Biochemist: The target is a nuclear transport factor 2 family protein from Nitrobacteraceae: MTENIRALFDRWERVWHEGRFDLIPDCVGSHYIRHDERGDRTVTRDEYAAELHTVHQDRPGIRVVVYDHSFSTDRAWFRFAFVWPDPTTGEKRSRAGMQSYRIEGGKLAETWITMLNLGTAWADEPQISWTRRKT

The starting binder is a nanobody, numbered sequentially along its chain: QVQLQESGGGLVQAGGSLRLSCAASGSISITNYMGWYRQAPGKQRELLASINGFGSTQYADSVKDRFTISRDNAKNTVYLQINSLKPEDTAVYYCNSFFYMKLDEDDDYWGQGTQVTVSS

Modelled complex:
């Protein structure tokens, strides 16, 4: 099961960082539940795909940088930061956070995300990829 | 910059109903949520309901049975039907619009609010 979770998040990273939005049906369940500072929201896979497109359109070059992770049978936990160039000034922006996922049927089903204030970043070195630590 | 204007508040007897409206001055992305909040004196602002441009809704448990949110994308307007009103529902009701993911301090838009007063 952990190898299936690694493959899932390797695909999910390609969606985010390589623009492989064609992979979204292989990553996200038919419905996806989000818990964040704005409360609880359920969206369909297609609605979430539209939201992801909007994020990348509004903030070209956005990346999710992972600093640490932990996988279990049906859960994944990440310490991460969003990093993007300001669309007007080009200044690097960041927000550090934590995110966990519930996985169901090999796909993302539910997530909890919390973030620190704008301008925050973790001081340590990031992982090589979302699923692979730096050696 | 989008401006939001609430309307439809007022004085109503307990057990009554009101329909609140929130008109946006410009187009709101289908991926944005429109939400209704309320704030009574001395209390924190609370989220009541939200809706995205696809029609997906979320409700606070405290109001699920009595409140209904709807959205008219062509009119850039969101509505809150509030039924079976109680004196405890007395508050200023606010409309907002927000992005799916908050990355920047300027991602939210708020209206000025409309007063709802429920007499016993």
């Amino acid at each position: 099961m952990t190898e299936n979770i690694r493959a899932l998040f390797d695909r999910w990273e390609r969606v985010w960082h390589e623009g492989r939005f064609d992979l979204i049906p292989d990553c996200v369940g038919s419905h996806y539940i989000r818990h964040d500072e704005r409360g609880d929201r359920t969206v369909t896979r297609d609605e979430y795909a539209a939201e992801l497109h909007t994020v990348h359109q509004d903030r070209p070059g956005i990346r999710v940088v992972v600093y640490d992770h932990s996988f279990s049978t049906d859960r994944a936990w990440f310490r991460f930061a969003f990093v993007w160039p300001d669309p007007t000034t080009g200044e690097k922006r960041s927000r550090a956070g934590m995110q966990s996922y519930r996985i169901e049927g090999g796909k993302l089903a539910e997530t909890w995300i919390t973030m620190l204030n704008l301008g925050t970043a973790w001081a340590d070195e990031p992982q090589i990829s979302w699923t692979r630590r730096k050696t | 910059q989008v401006q939001l204007q609430e309307s439809g508040g007022g004085l109503v007897q307990a057990g009554g109903s009101l329909r609140l409206s929130c008109a946006a001055s410009g187009s709101i992305s289908i991926t944005n949520y429109m939400g209704w909040y309320r704030q009574a004196p001395g209390k924190q602002r609370e989220l009541l309901a939200s809706i995205n441009g696809f029609g997906s809704t979320q409700y606070a448990d405290s109001v699920k049975d009595r409140f209904t949110i709807s959205r008219d994308n062509a009119k850039n307007t969101v509505y809150l039907q509030i039924n079976s009103l109680k004196p405890e529902d007395t508050a200023v009701y606010y409309c907002n619009s927000f992005f799916y993911m908050k990355l920047d301090e300027d991602d939210d838009y708020w209206g000025q609010g409309t007063q709802v007063t429920v007499s016993s």

Structural biologist: Every structure and outcome here is a computed prediction, with no experiment to confirm it.

Biochemist: Is the variant with Y33W and S56R better, worse or the same as the starting binder?

Structural biologist: It is predicted to be about the same, so the start remains the incumbent. In CDR1, tryptophan repeats tyrosine's job, lying against the target's Arg41 and hydrogen bonding to its Glu51. In CDR2, arginine replaces serine's hydrogen bond to target Glu47 with a salt bridge, for no evident overall gain.

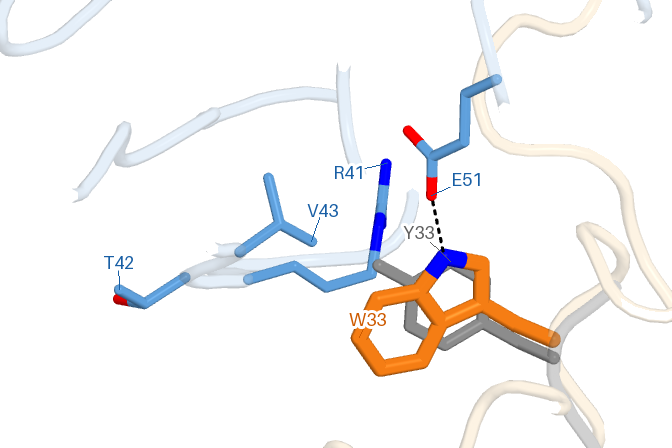
Y33W beside target Arg41 and Glu51, with the old side chain gray, the new one orange and target residues blue. The close-ups each come from a single predicted structure, whose polar contacts are dashed; only those that persist from model to model count as bonds in the text.

Biochemist: Are F99W and Y100D, together in CDR3, favourable or unfavourable?

Structural biologist: Neither; the pair looks neutral in the prediction and is not kept. Either ring at 99 only grazes the target. Binder Tyr100 rests against target Arg34, Tyr48, Glu51 and Val55, whereas aspartate forms salt bridges with the target's Arg34 and Arg41 but approaches its acidic Asp36 and Glu51. Attraction may offset repulsion and lost packing.

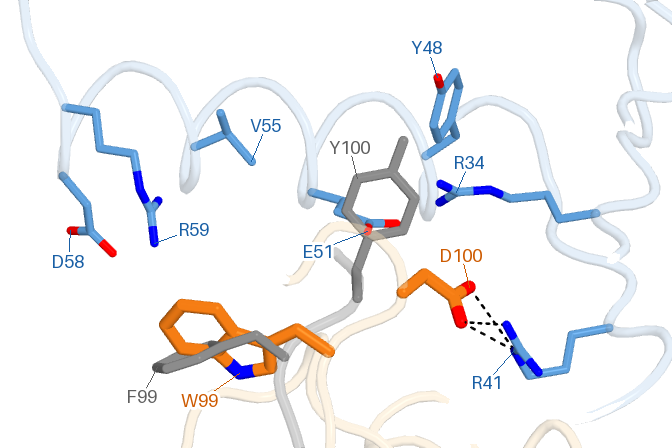
Y100D and F99W with target Arg34, Arg41, Glu51 and Asp58.

Biochemist: True or false: T31N with Q58K would outperform the incumbent.

Structural biologist: False, it is predicted to underperform. Binder Thr31, in CDR1, sits on a target helix, touching Ala50 and Glu51 and hydrogen bonding to Thr54, while Gln58 in CDR2 meets target Arg41. The variant cannot be placed reliably on the target, and neither change can be singled out.

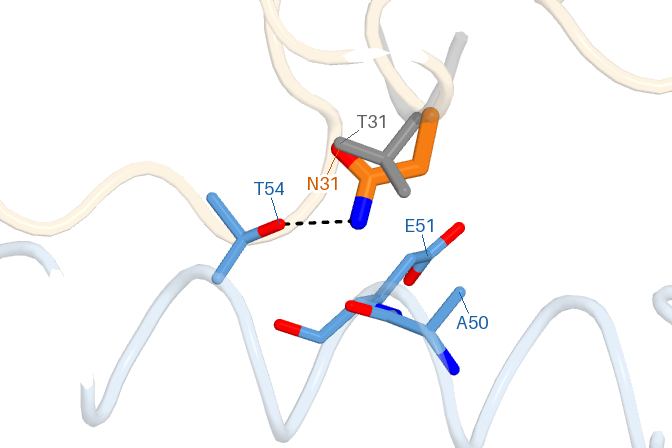
T31N beside target Ala50, Glu51 and Thr54.

Biochemist: How does E105V compare with the incumbent?

Structural biologist: Predicted binding is about the same, and the incumbent stays. Glu105 in CDR3 only brushes target Leu118, and valine finds no lasting partner, so little seems at stake. Binder Asp104 picks up a salt bridge to target Arg59 without shifting the outcome.

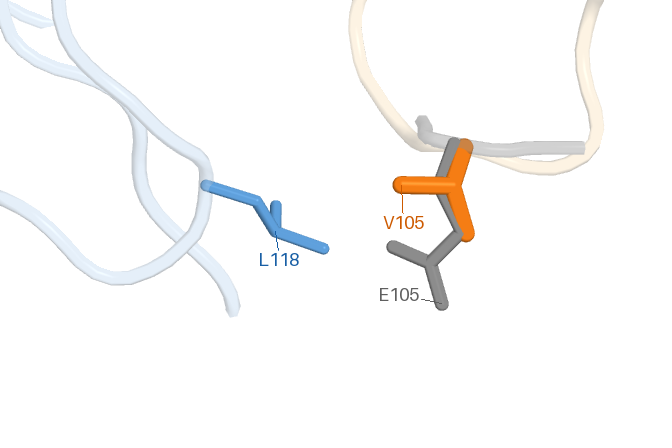
E105V near target Leu118.

Biochemist: Would T31R with E105M help or hurt binding?

Structural biologist: It is expected to hurt. Threonine's fit on the target helix gives way to an uncertain binding arrangement, leaving no new contacts to interpret. Since binder position 105 tolerates valine, I suspect the arginine at 31, though the pair cannot establish that.

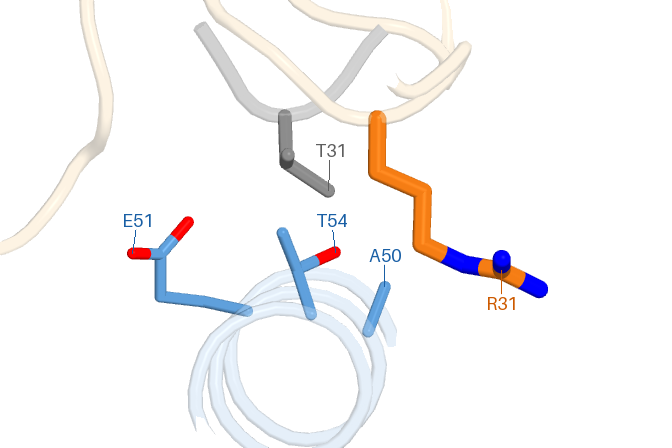
T31R with target Ala50, Glu51 and Thr54.

Biochemist: True or false: Q58W with F98W would beat the incumbent.

Structural biologist: False, the two are predicted to tie, so neither change is kept. Tryptophan at 58 trades glutamine's contact with target Arg41 for packing and hydrogen bonds with neighbouring Asp40. At 98, in CDR3, either ring lies against target Arg38. Polar contacts appear elsewhere, but binder Tyr100 loses its backbone hydrogen bond to target Arg41, so the larger rings seem to rearrange the interface without improving it.

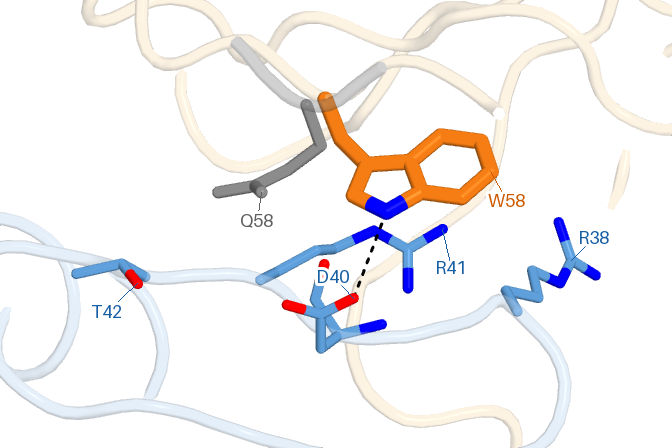
Q58W beside target Arg38, Asp40, Arg41 and Thr42.

Biochemist: Is T31H alone better, worse or the same?

Structural biologist: Its computed binding is worse, and it has no dependable placement on the target. This isolates binder position 31. A histidine ring may be too bulky where threonine both packs against the helix and hydrogen bonds to target Thr54.

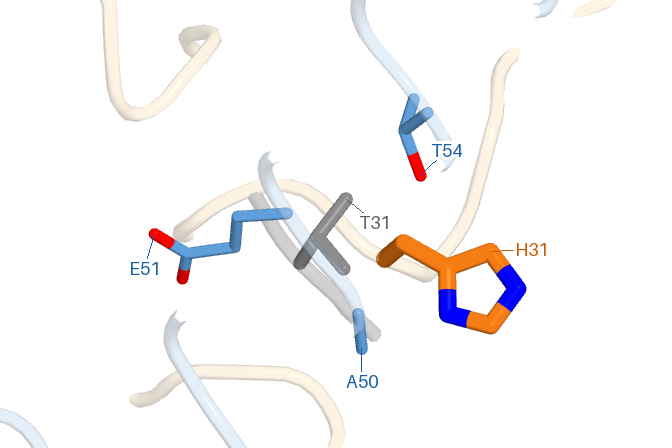
T31H next to target Ala50, Glu51 and Thr54.

Biochemist: Is Q58N with M101F favourable or unfavourable?

Structural biologist: Favourable in the prediction, and it becomes the incumbent. Met101 in CDR3 touches target Trp16 and Phe82; phenylalanine keeps Trp16 and reaches the target's helix residues Tyr48, Glu51, Leu52 and Val55. A rigid ring plausibly fills this largely hydrophobic pocket better. But binder Asn58 also adds a hydrogen bond to the backbone of target Thr42 while staying against Arg41, so either change could contribute.

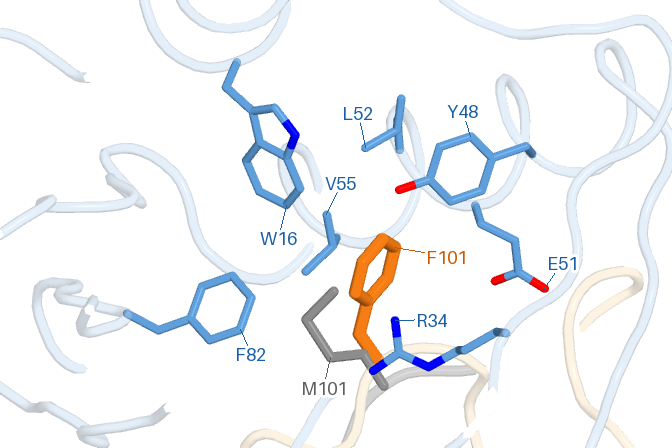
M101F among target Trp16, Tyr48, Leu52, Val55 and Phe82.

Biochemist: True or false: adding Y100P would outperform this incumbent.

Structural biologist: True, it is predicted to bind better, and the proline is carried forward. Tyrosine lies against target Arg34, Val43, Tyr48 and Glu51, with a backbone hydrogen bond to Arg41. Proline keeps only Glu51, and binder Phe101 loses target Val55, so the contacts do not explain the gain. Proline's restricted backbone might hold CDR3 in a useful shape.

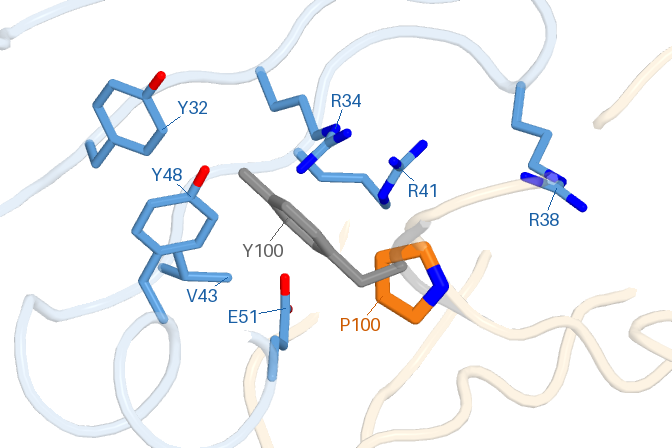
Y100P with target Arg34, Arg41, Val43, Tyr48 and Glu51.

Biochemist: Does D104E make binding better, worse or no different?

Structural biologist: It is modelled as about the same, so aspartate stays. Both acids form a salt bridge from CDR3 to target Arg59. The longer glutamate also touches and hydrogen bonds to target Trp84, but comes near target Asp86, where repulsion may cancel the benefit.

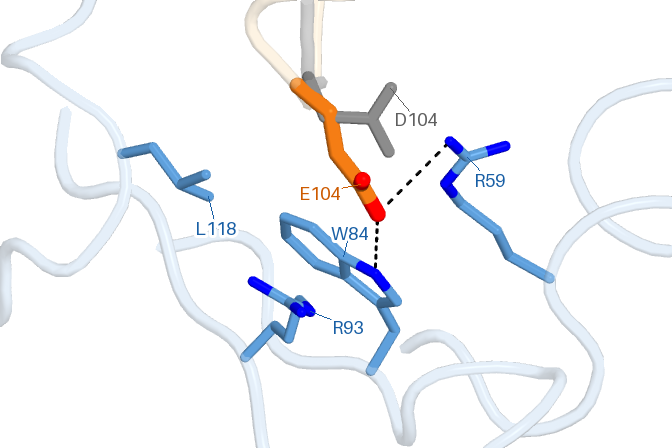
D104E near target Arg59, Trp84, Arg93 and Leu118.

Biochemist: Is F54H favourable or unfavourable?

Structural biologist: Unfavourable, according to the prediction. Phe54 in CDR2 covers Glu47 and Ala50 on the target helix. Histidine retains only Glu47, and binder Asn52 loses its hydrogen bond to that residue. The smaller, more polar ring is probably a poorer partner for the alanine's methyl group.

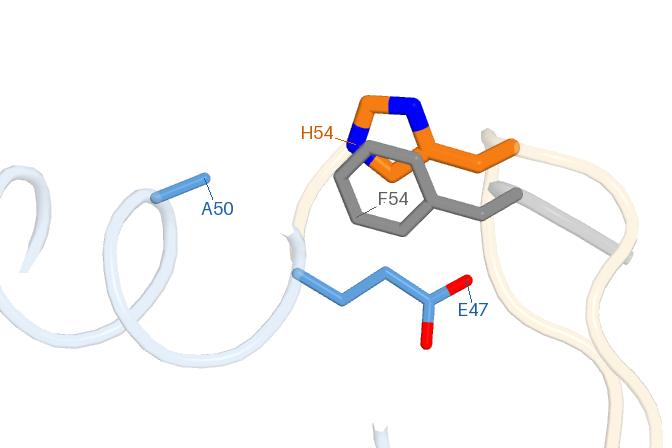
F54H beside target Glu47 and Ala50.

Biochemist: True or false: D106S with D108E would outperform the incumbent.

Structural biologist: True, computed binding improves, and both CDR3 changes are kept. Binder Asp106 has no consistent partner, and serine only skims target Arg59. At 108, either acid forms a salt bridge with target Arg38. Binder Asp104 gains contact with target Leu118, while hydrogen bonds are lost elsewhere. Glutamate's reach or the removal of a spare charge from an acidic loop may help, but the contacts do not settle it.

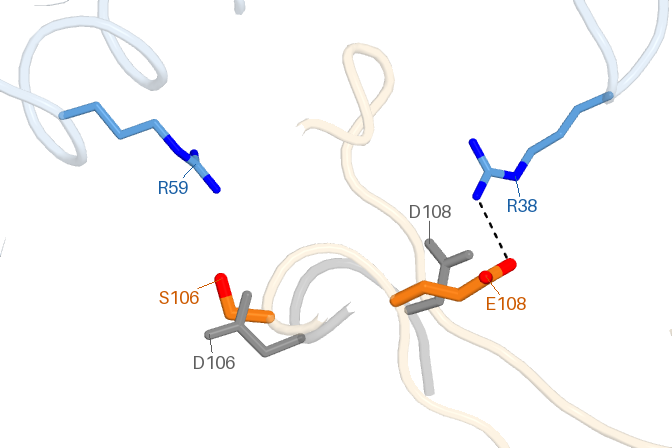
D108E and D106S with target Arg38 and Arg59.

Biochemist: Is T31N with N58Q better, worse or the same?

Structural biologist: Worse, in the prediction. Asparagine at 31 keeps threonine's contacts and adds a hydrogen bond to the backbone of target Glu51. Glutamine at 58 leaves target Arg41 for the backbone of Arg38 and Asp40. Meanwhile binder Asn52 and Phe54 lose their contacts with target Glu47 and Ala50, respectively. CDR2 may sit less well, but the blame cannot be assigned to either change.

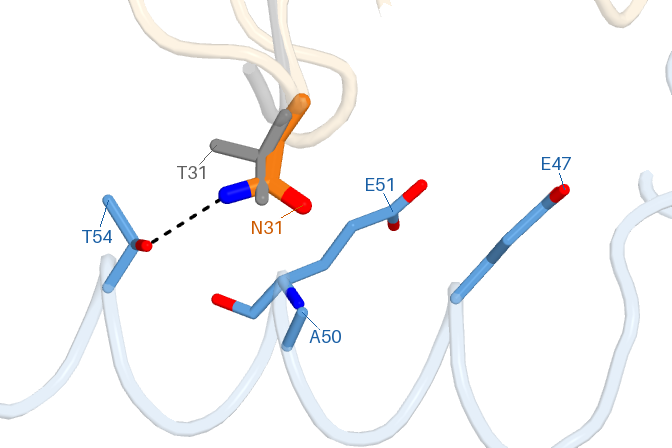
T31N with target Glu47, Ala50, Glu51 and Thr54.

Biochemist: Would Y33L be favourable or unfavourable?

Structural biologist: It is expected to be unfavourable. Binder Tyr33 rests on target Arg41, whereas leucine makes no sustained contact, and binder Asn58 and Phe98 lose that arginine too. Since the earlier tryptophan variant holds both the contact and its standing, a flat aromatic face against the arginine seems to matter.

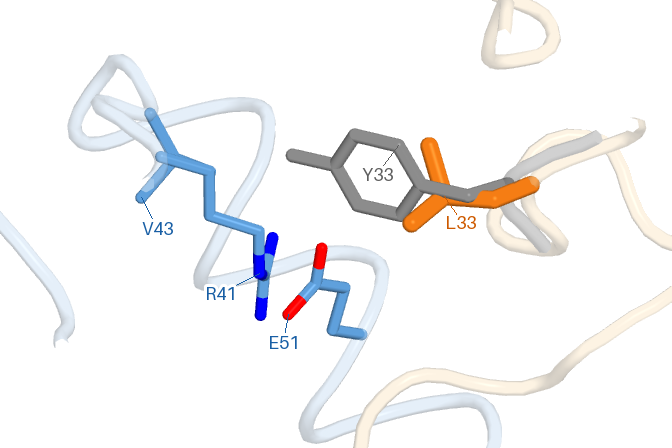
Y33L near target Arg41, Val43 and Glu51.

Biochemist: True or false: S56D with K102G would beat the incumbent.

Structural biologist: True, it is predicted to outperform it and takes its place. Lys102 in CDR3 forms a salt bridge with target Glu37 but presses against the positively charged Arg38. Glycine drops both contacts and keeps the backbone hydrogen bond to target Arg95, while binder Pro100, Leu103 and Asp104 gain contacts with target Arg41, Met115 and Trp84, respectively. Aspartate at 56 replaces a hydrogen bond to target Glu47 with a nearby like charge, which looks unhelpful. Relief of crowding and repulsion at 102 is therefore my guess, though no variant separates the two.

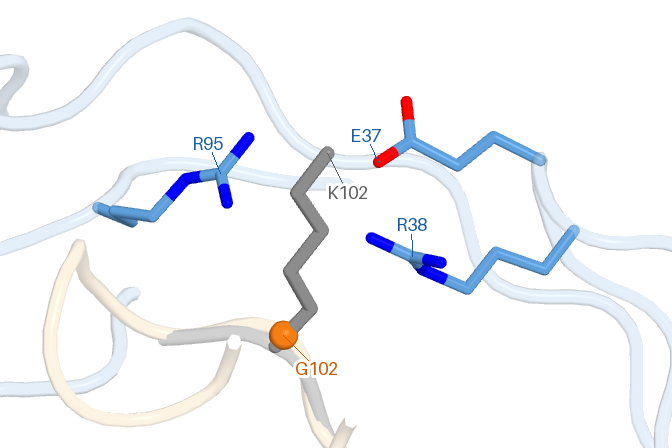
K102G with target Glu37, Arg38 and Arg95.

Biochemist: Which design is best overall?

Structural biologist: That last variant, which carries S56D, Q58N, Y100P, M101F, K102G, D106S and D108E. It is predicted to bind far better than the start, with a confidently modelled interface. Its sequence is: QVQLQESGGGLVQAGGSLRLSCAASGSISITNYMGWYRQAPGKQRELLASINGFGDTNYADSVKDRFTISRDNAKNTVYLQINSLKPEDTAVYYCNSFFPFGLDESDEYWGQGTQVTVSS

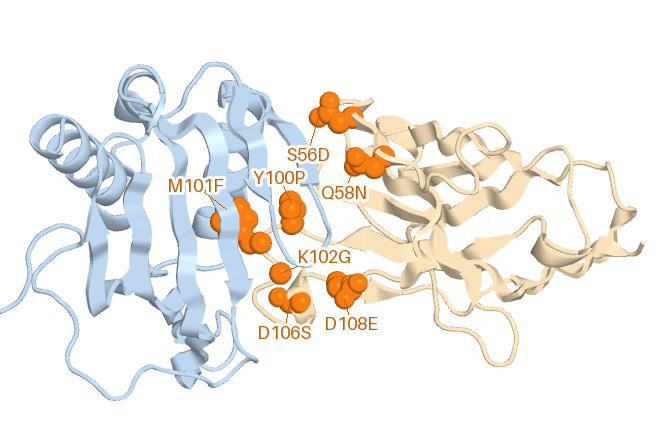
The final complex, with the target pale blue, the binder pale orange and side chains that differ from the start as orange spheres.

Biochemist: What does this target want from a binder?

Structural biologist: The predictions favour a CDR3 with a hydrophobic centre followed by acids. Binder Phe101 sits among target Trp16, Tyr48, Leu52, Val55 and Phe82, and binder Leu103 meets target Phe82, Trp84 and Met115. Proline is favoured at 100, and the best design has glycine at 102, where the backbone makes the contact. The acids pair with target arginines: Asp104 with Arg59 and Arg93, Glu105 with Arg93, Asp107 with Arg59, and Glu108 with Arg38.

Outside CDR3, the predictions favour threonine at 31 and phenylalanine at 54 against the target helix, and an aromatic ring at 33 against target Arg41. They argue against larger residues at 31, leucine at 33 and histidine at 54, and they give no assurance that an extra salt bridge or a bigger ring will improve a design.